Scientist: The target is a PIN domain-containing protein from a Candidatus Woesearchaeota archaeon, possibly just one domain of it. The site spans helices and adjoining loops, and the binder is a nanobody.

The target sequence is MNYFFDTYALIELIEGNEQYKKYFSETVITLRDNLAEMYYFLLKTYGEKKALFYCEKFSRIVVDFPLSAISKAMLFRYANKKKKLSYIDSFGYTYALEHDLAFVTGDRAFKGMKNVEIVR

The starting nanobody is QVQLVESGGGLVQAGGSLRLSCAASGYDFDDLDVGWYRQAPGKERELVAGIWSLVFTTYYADSVKGRFTISRDNAKNTVYLQMNSLKPEDTAVYYCAAFTLAPTRKTYWGQGTQVTVSS

Predicted complex (target, then binder):
Amino acid sequence: MNYFFDTYALIELIEGNEQYKKYFSETVITLRDNLAEMYYFLLKTYGEKKALFYCEKFSRIVVDFPLSAISKAMLFRYANKKKKLSYIDSFGYTYALEHDLAFVTGDRAFKGMKNVEIVR
Amino acid sequence: QVQLVESGGGLVQAGGSLRLSCAASGYDFDDLDVGWYRQAPGKERELVAGIWSLVFTTYYADSVKGRFTISRDNAKNTVYLQMNSLKPEDTAVYYCAAFTLAPTRKTYWGQGTQVTVSS
Repeated sequence: MNYFFDTYALIELIEGNEQYKKYFSETVITLRDNLAEMYYFLLKTYGEKKALFYCEKFSRIVVDFPLSAISKAMLFRYANKKKKLSYIDSFGYTYALEHDLAFVTGDRAFKGMKNVEIVR
Repeated sequence: QVQLVESGGGLVQAGGSLRLSCAASGYDFDDLDVGWYRQAPGKERELVAGIWSLVFTTYYADSVKGRFTISRDNAKNTVYLQMNSLKPEDTAVYYCAAFTLAPTRKTYWGQGTQVTVSS
């Protein structure tokens, strides 16, 4: 099974959340924008050294989000505007759906959506 | 191409300890996830312990939690499995497995090392 980790999932993995240990043998990917969001969180929480370390490590699992995918992502965000989804989560989820990946998040706004695993 | 060499297996009495080593070469070790698997006679191969390359977290099967410890030494390109309080049920061939990072994730296996725990 192939998985897409959103920013929440990346941080939970870094922080050693036991619920994420099941993904050890699995293929995990993410987007550059998720790394930027992760970097900012780590910078605020742990300082620049830790933020740089994990950004460099996780760069190995970043995939490209093509310009052609923007319209699907933004149409999805617009269709779900009451859920107040971020641009980044809209990019990540629609990328995951397009590529038949499981979208791993802690955000309950995705509850009931196709290909979602909510792991807190 | 990743090459994995296990060592440290052998015969030990119940309650004893062994330390397995898995030396990796042919790939950037910092970018490998490494797991120890075991296969007992008549059983399926099972993941025993794992250590991520991306984070400092580890995985343990419930049957070995508290008794086994996985660790890595990146300077020596080696992963260790410290096995304490060994039981006859731990008797198996132990395999080191390495997984390259996404998006091109490949799995590599060592040849295995026998661990036998006598009562």

How do they meet?

Colleague: All structures and binding effects here are computed, not measured. With each chain numbered sequentially, the nanobody's CDR2 loop covers target Leu13, Ile14, Phe58 and Ile61. CDR1 reaches target Lys57 and Arg60, and all three binding loops touch target Phe24.

Scientist: The first step puts glutamine in place of Trp52, aspartate in place of Ser53, tryptophan in place of Tyr59 and histidine in place of Arg105. What happens?

Colleague: Computed binding drops sharply, so the start remains the baseline. In CDR2, Trp52 lies against target Leu13, Tyr23 and Phe24, and Tyr59 against target Lys21. The variant has no reliable pose, so I can't trace the loss to one swap.

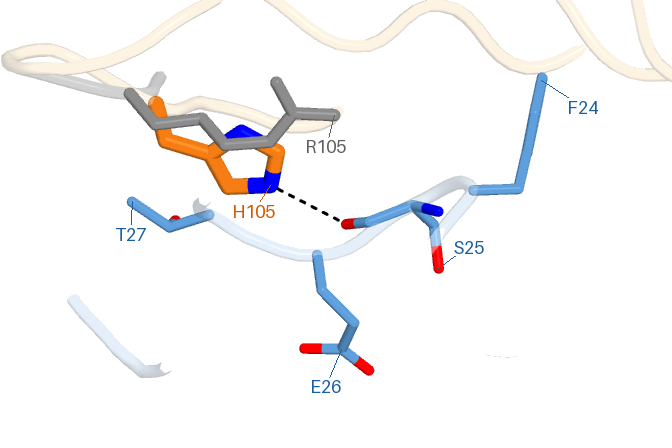
Histidine in place of Arg105 near target Phe24 to Thr27, with the old side chain gray, the new orange and target residues blue. The close-ups each come from a single predicted structure, whose polar contacts are dashed; the text follows the consensus of the predictions, so the two can differ.

Scientist: What about glutamate in place of Asp33, threonine in place of Ser53, tyrosine in place of Val55 and valine in place of Leu101?

Colleague: That is predicted to destabilize the complex greatly, leaving the pose uncertain. Val55 in CDR2 nestles among target Leu13, Ile14 and Phe58. Tyrosine may be too large there, though any of the four could contribute.

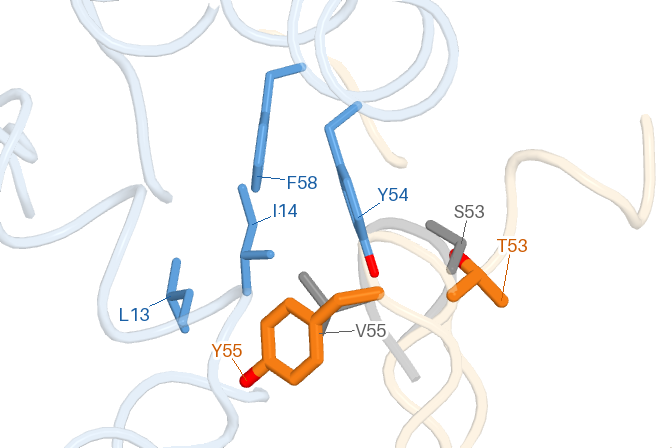
Tyrosine in place of Val55 and threonine in place of Ser53, with target Leu13, Ile14, Tyr54 and Phe58.

Scientist: And serine in place of Asp28, valine in place of Thr57, glycine in place of Ala102 and histidine in place of Arg105?

Colleague: Computed binding goes up substantially, making this the baseline. In CDR3, His105 hydrogen-bonds to target Thr27 and the Ser25 backbone, where arginine bonded to the Phe24 backbone. Losing Ala102's methyl may let the loop settle, since neighboring Pro103 now meets target Ile29 and Val63. Val57 only grazes the target, and Ser28 makes no lasting contact.

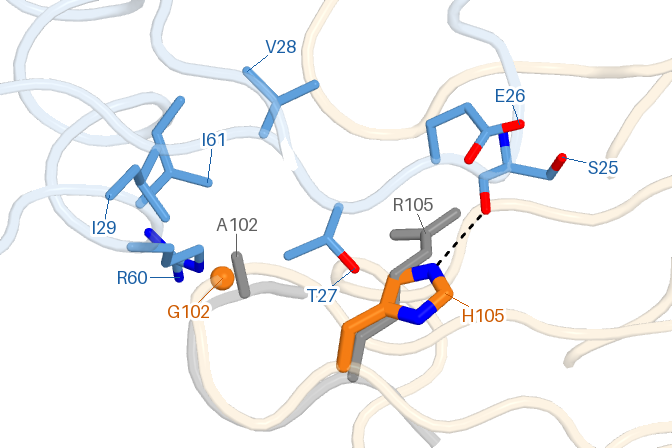
Histidine in place of Arg105 and glycine in place of Ala102, with target Ser25 to Ile29, Arg60 and Ile61.

Scientist: Next come asparagine in place of Asp33, alanine in place of Ser53, threonine in place of Val55 and alanine in place of Thr107.

Colleague: These are predicted to stabilize the complex, and all four carry forward. Asn33 in CDR1 hydrogen-bonds to the target's Phe24 backbone, plausibly because its amide can donate where aspartate cannot. Ala53 keeps a backbone bond to target Lys57, Thr55 adds target Tyr54 to valine's contacts, and Ala107 stays clear. The gain comes despite lost hydrogen bonds from the binder's Asp30 and His105.

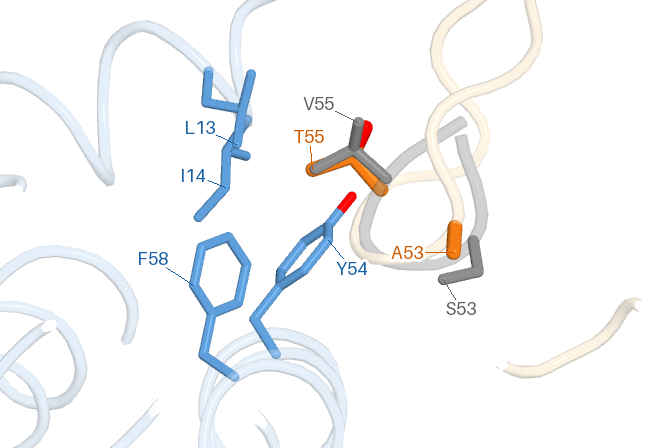
Threonine in place of Val55 and alanine in place of Ser53, with target Leu13, Ile14, Tyr54 and Phe58.

Scientist: How about glycine in place of Trp52 and aspartate in place of Leu101?

Colleague: Computed binding falls steeply. Glycine gives up nearly all of tryptophan's packing, and Asn33 loses its bond to target Phe24. In CDR3, Asp101 trades leucine's contact with target Arg60 for Ile61, a nonpolar neighbor that probably suits a charge poorly.

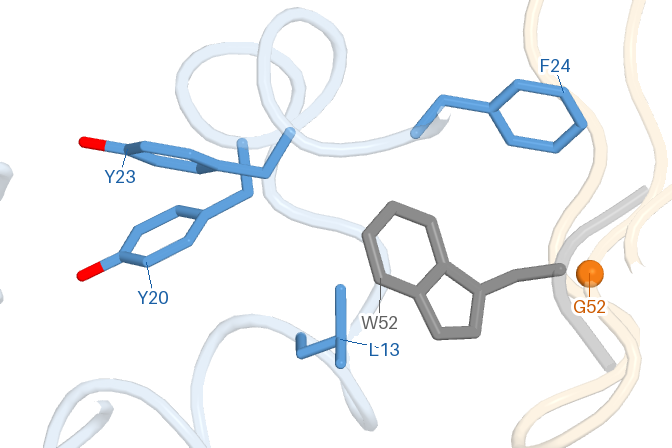
Glycine in place of Trp52, with target Leu13, Tyr20, Tyr23 and Phe24.

Scientist: What does arginine in place of Gly102 do, with asparagine in place of His105?

Colleague: The pair is predicted to destabilize the complex. Arg102 reaches target Ile61 and Val63, but its neighbors suffer: Leu101 leaves target Arg60, and Pro103 leaves target Ile29. That suggests crowding in CDR3. Asn105 bonds to target Thr27 but lacks histidine's bond to the Ser25 backbone.

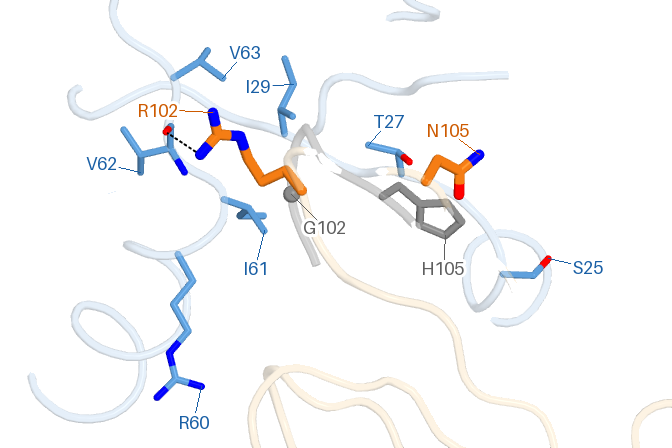
Arginine in place of Gly102 and asparagine in place of His105, with target Ser25, Thr27, Ile29, Ile61 and Val63.

Scientist: And asparagine in place of Trp52, with tyrosine in place of Phe99?

Colleague: Computed binding rises, giving a new baseline. Asn52 only brushes target Leu13 and Phe24, while Tyr99 in CDR3 keeps phenylalanine's contacts with target Phe24 and Ser25. The gains appear nearby: Tyr59 now packs against target Tyr20 and Phe24, and the backbone of framework Tyr60 bonds to target Lys21. Removing tryptophan may make room, but the glycine variant gains similar contacts and fares badly, so room alone can't explain it.

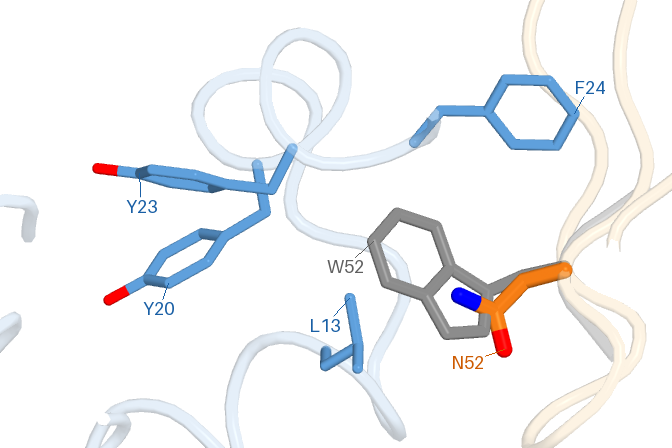
Asparagine in place of Trp52, with target Leu13, Tyr20, Tyr23 and Phe24.

Scientist: Suppose we put methionine in place of Asn33 and valine in place of Asn52.

Colleague: Predicted destabilization is severe, and no trustworthy pose emerges. Both asparagines sit beside target Phe24. Methionine's side chain can't supply Asn33's hydrogen bond, which may be part of the cost.

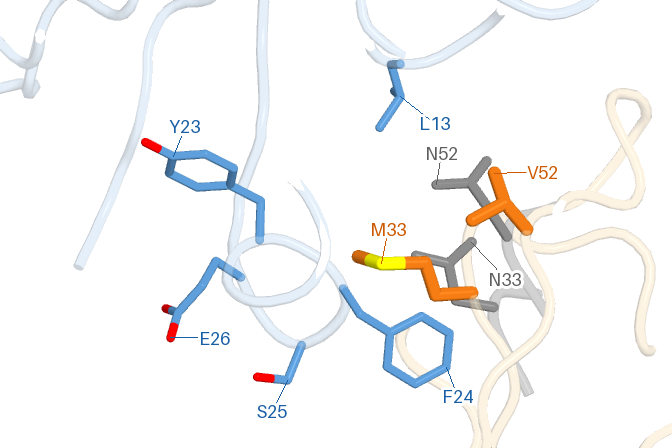
Methionine in place of Asn33 and valine in place of Asn52, overlaid on the earlier pose, with target Leu13 and Tyr23 to Glu26.

Scientist: What about tryptophan in place of Asp31 and isoleucine in place of Leu54?

Colleague: Computed binding goes down a long way. Trp31 in CDR1 rests on target Lys57 and Arg60 but forfeits aspartate's salt bridge to Arg60. Ile54 in CDR2 gains target Tyr54 and loses Ile61, while Ala53's bond to target Lys57 disappears. Isoleucine branches closer to the backbone than leucine, which may shift the loop.

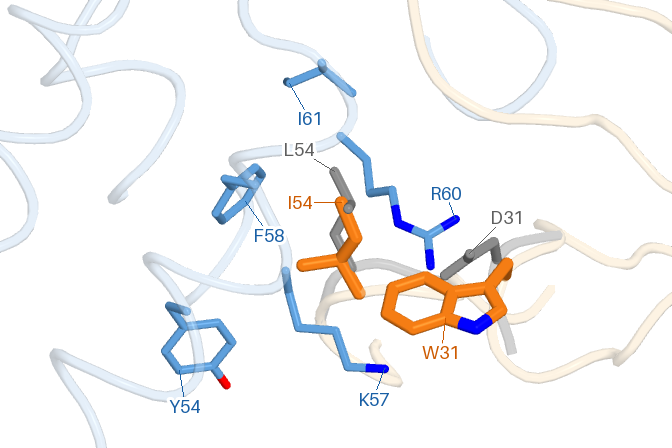
Isoleucine in place of Leu54 and tryptophan in place of Asp31, with target Tyr54, Lys57, Phe58, Arg60 and Ile61.

Scientist: Now take aspartate in place of Asn33, valine in place of Thr55, phenylalanine in place of Tyr99 and tyrosine in place of Pro103.

Colleague: Together they are predicted to destabilize the complex heavily. The first three restore starting residues: Asp33 loses the hydrogen bond to target Phe24, Phe99 slips off that same residue, and Val55 keeps threonine's contacts while adding target Tyr54. Tyr103 holds target Ile29 but misses Val63. Weaker engagement at both Phe24 and Val63 could account for it.

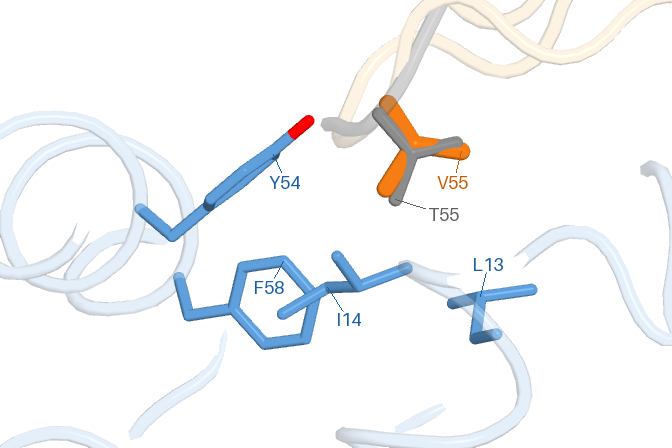
Valine in place of Thr55, with target Leu13, Ile14, Tyr54 and Phe58.

Scientist: And serine in place of Asp31, proline in place of Ile51, isoleucine in place of Leu54 and phenylalanine in place of Tyr59?

Colleague: There is a large fall in computed binding, without a dependable pose. Serine lacks the charge to pair with target Arg60. Ile51 hardly touches the target, but proline removes a backbone hydrogen-bond donor and could distort the base of CDR2.

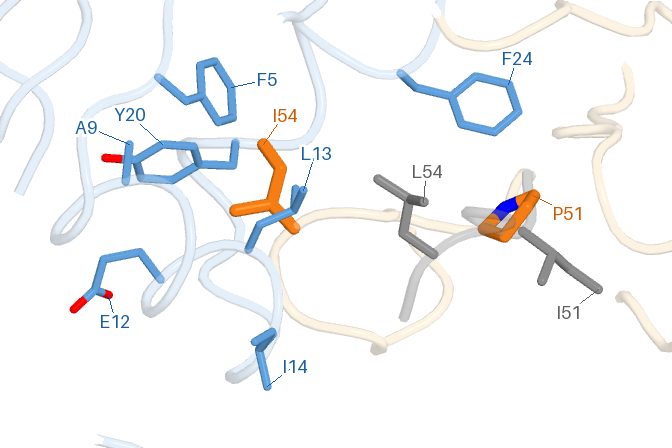
Isoleucine in place of Leu54 and proline in place of Ile51, overlaid on the earlier pose, with target Leu13, Ile14, Tyr20 and Phe24.

Scientist: How do valine in place of Phe29, proline in place of Thr58, isoleucine in place of Pro103 and glutamine in place of His105 fare?

Colleague: Computed binding goes down. Ile103 loses target Val63, and Gln105 keeps a bond to target Thr27 while moving its backbone bond from Ser25 to Glu26. Val29 and Pro58 make no stable contact, yet Ala53 and Leu54 both let go of target Lys57, perhaps through a change in loop shape.

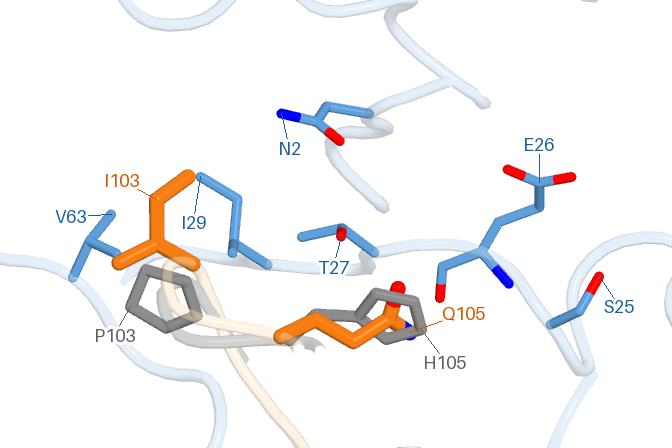
Glutamine in place of His105 and isoleucine in place of Pro103, with target Ser25 to Thr27, Ile29 and Val63.

Scientist: Consider leucine in place of Ile51, serine in place of Asn52, isoleucine in place of Leu54 and methionine in place of Tyr99.

Colleague: The prediction is a much less stable complex. Leu51 and Ser52 merely skim target Phe24, and Met99 keeps tyrosine's partners. Ile54 again misses target Ile61, and Ala53 again loses its bond to target Lys57. That repetition casts suspicion on isoleucine, though it never appears alone.

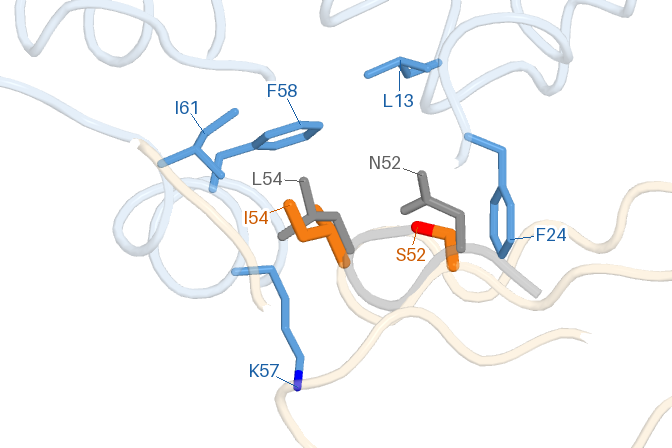
Isoleucine in place of Leu54 and serine in place of Asn52, with target Leu13, Phe24, Lys57, Phe58 and Ile61.

Scientist: What about phenylalanine in place of Leu54 and phenylalanine in place of Leu101?

Colleague: Computed binding declines sharply. Phe54 adds target Arg60 to leucine's contacts, and Phe101 leaves Arg60 for target Leu13, Val28, Phe58 and Ile61. But Ala53's bond to target Lys57 breaks, and His105 comes off target Glu26. Two rings sharing one patch may push the loops out of position.

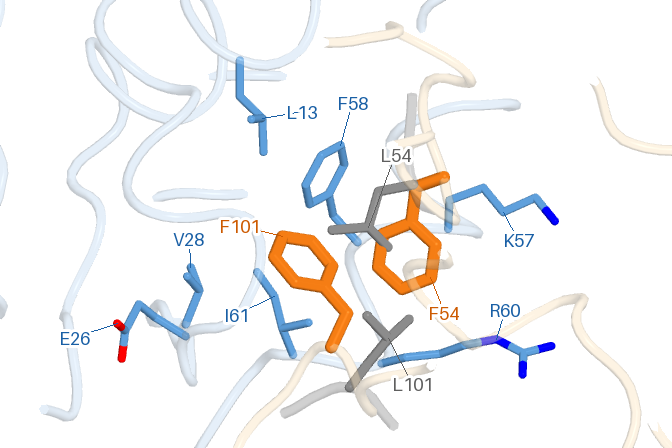
Phenylalanine in place of both Leu54 and Leu101, with target Leu13, Val28, Lys57, Phe58, Arg60 and Ile61.

Scientist: And phenylalanine in place of Asn52, glycine in place of Ala53, isoleucine in place of Pro103 and arginine in place of His105?

Colleague: This set is predicted to destabilize the complex. Phe52 packs on target Leu13, Lys21, Tyr23 and Phe24, apparently at the expense of Tyr59, which loses target Tyr20 and Phe24. Gly53 retains its backbone bond, but Ile103 loses target Ile29 and Arg105 makes no hydrogen bond to target Thr27. A new salt bridge from framework Asp62 to target Lys21 evidently doesn't compensate.

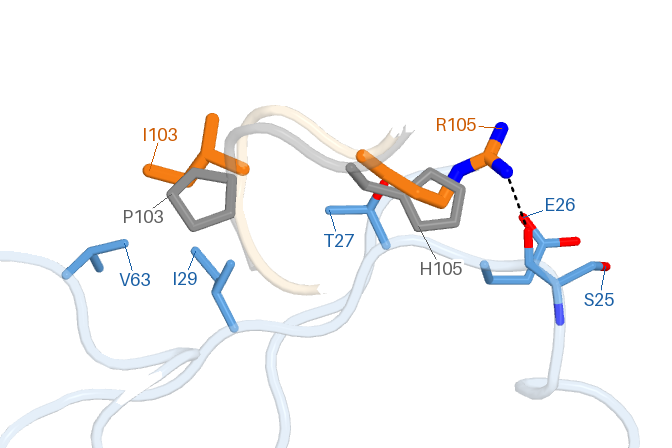
Arginine in place of His105 and isoleucine in place of Pro103, with target Ser25 to Thr27, Ile29 and Val63.

Scientist: What follows from methionine in place of Val34 and threonine in place of Tyr59?

Colleague: A steep drop in computed binding. Threonine retains only target Lys21 where tyrosine also spans Tyr20 and Phe24, and Tyr60's backbone bond to Lys21 goes too. Met34 in CDR1 has as little contact as valine, so the missing ring is the likelier cause.

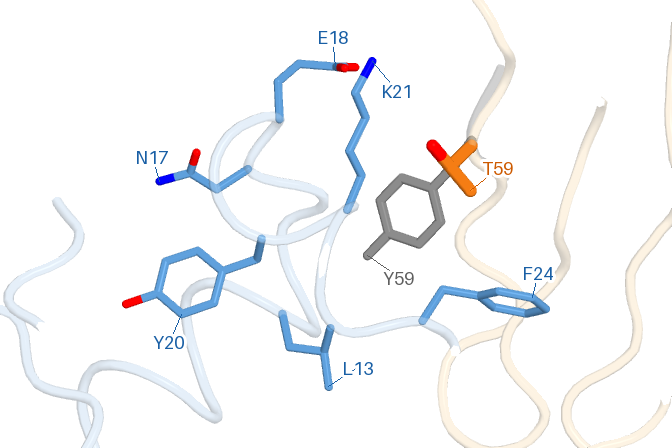
Threonine in place of Tyr59, with target Tyr20, Lys21 and Phe24.

Scientist: And isoleucine in place of Gly35, with glutamate in place of Pro103?

Colleague: They are predicted to destabilize the complex strongly, and the pose is unresolved. Gly35 in CDR1 lies just beside target Phe24, perhaps with no room for a side chain. Glutamate could bring a charge against nonpolar target Ile29 and Val63, where proline sits.

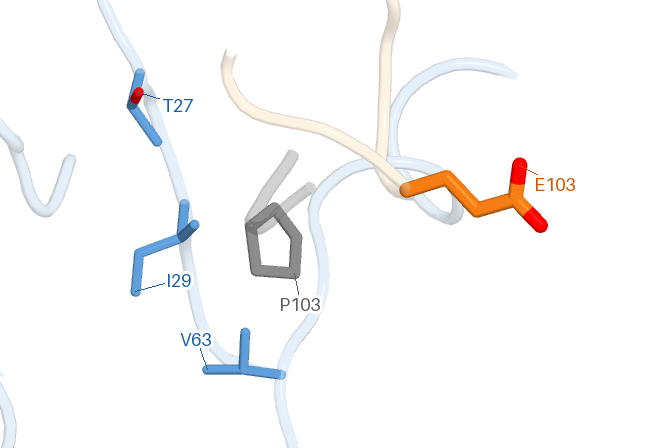
Glutamate in place of Pro103, overlaid on the earlier pose, with target Thr27, Ile29 and Val63.

Scientist: Which design comes out best?

Colleague: The baseline from step seven, which also carries the swaps from steps three and four. Its computed binding is far above the start's, and its interface is confidently predicted.

Its sequence is QVQLVESGGGLVQAGGSLRLSCAASGYSFDDLNVGWYRQAPGKERELVAGINALTFVTYYADSVKGRFTISRDNAKNTVYLQMNSLKPEDTAVYYCAAYTLGPTHKAYWGQGTQVTVSS

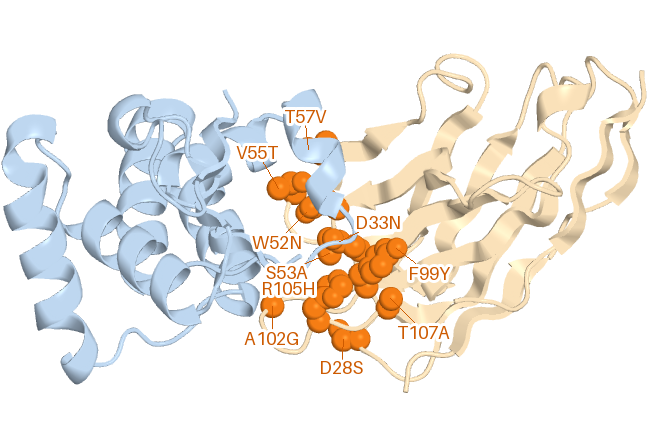
The final complex, with the target pale blue, the binder pale orange and side chains that differ from the start as orange spheres.

Scientist: So what does this target want from a binder?

Colleague: Every step combines swaps, so individual preferences are inferences. Around target Phe24, the predictions favor a hydrogen-bond donor at binder position 33, aromatic rings at 59 and 99, and asparagine at 52. On the helical patch they favor Leu54 and Leu101, a compact residue such as threonine at 55, and Ala53 with its backbone bonded to target Lys57. Asp31 supplies a negative charge for target Arg60. In CDR3 they favor Gly102, Pro103 against target Ile29 and Val63, and His105 bonding to target Ser25 and Thr27.

They argue against isoleucine at binder position 54, paired rings at 54 and 101, bulk at 35 or 102, charge at 101 or 103, and proline at 51 or 58. Extra packing tends to fare poorly when it costs the contacts its neighbors already make.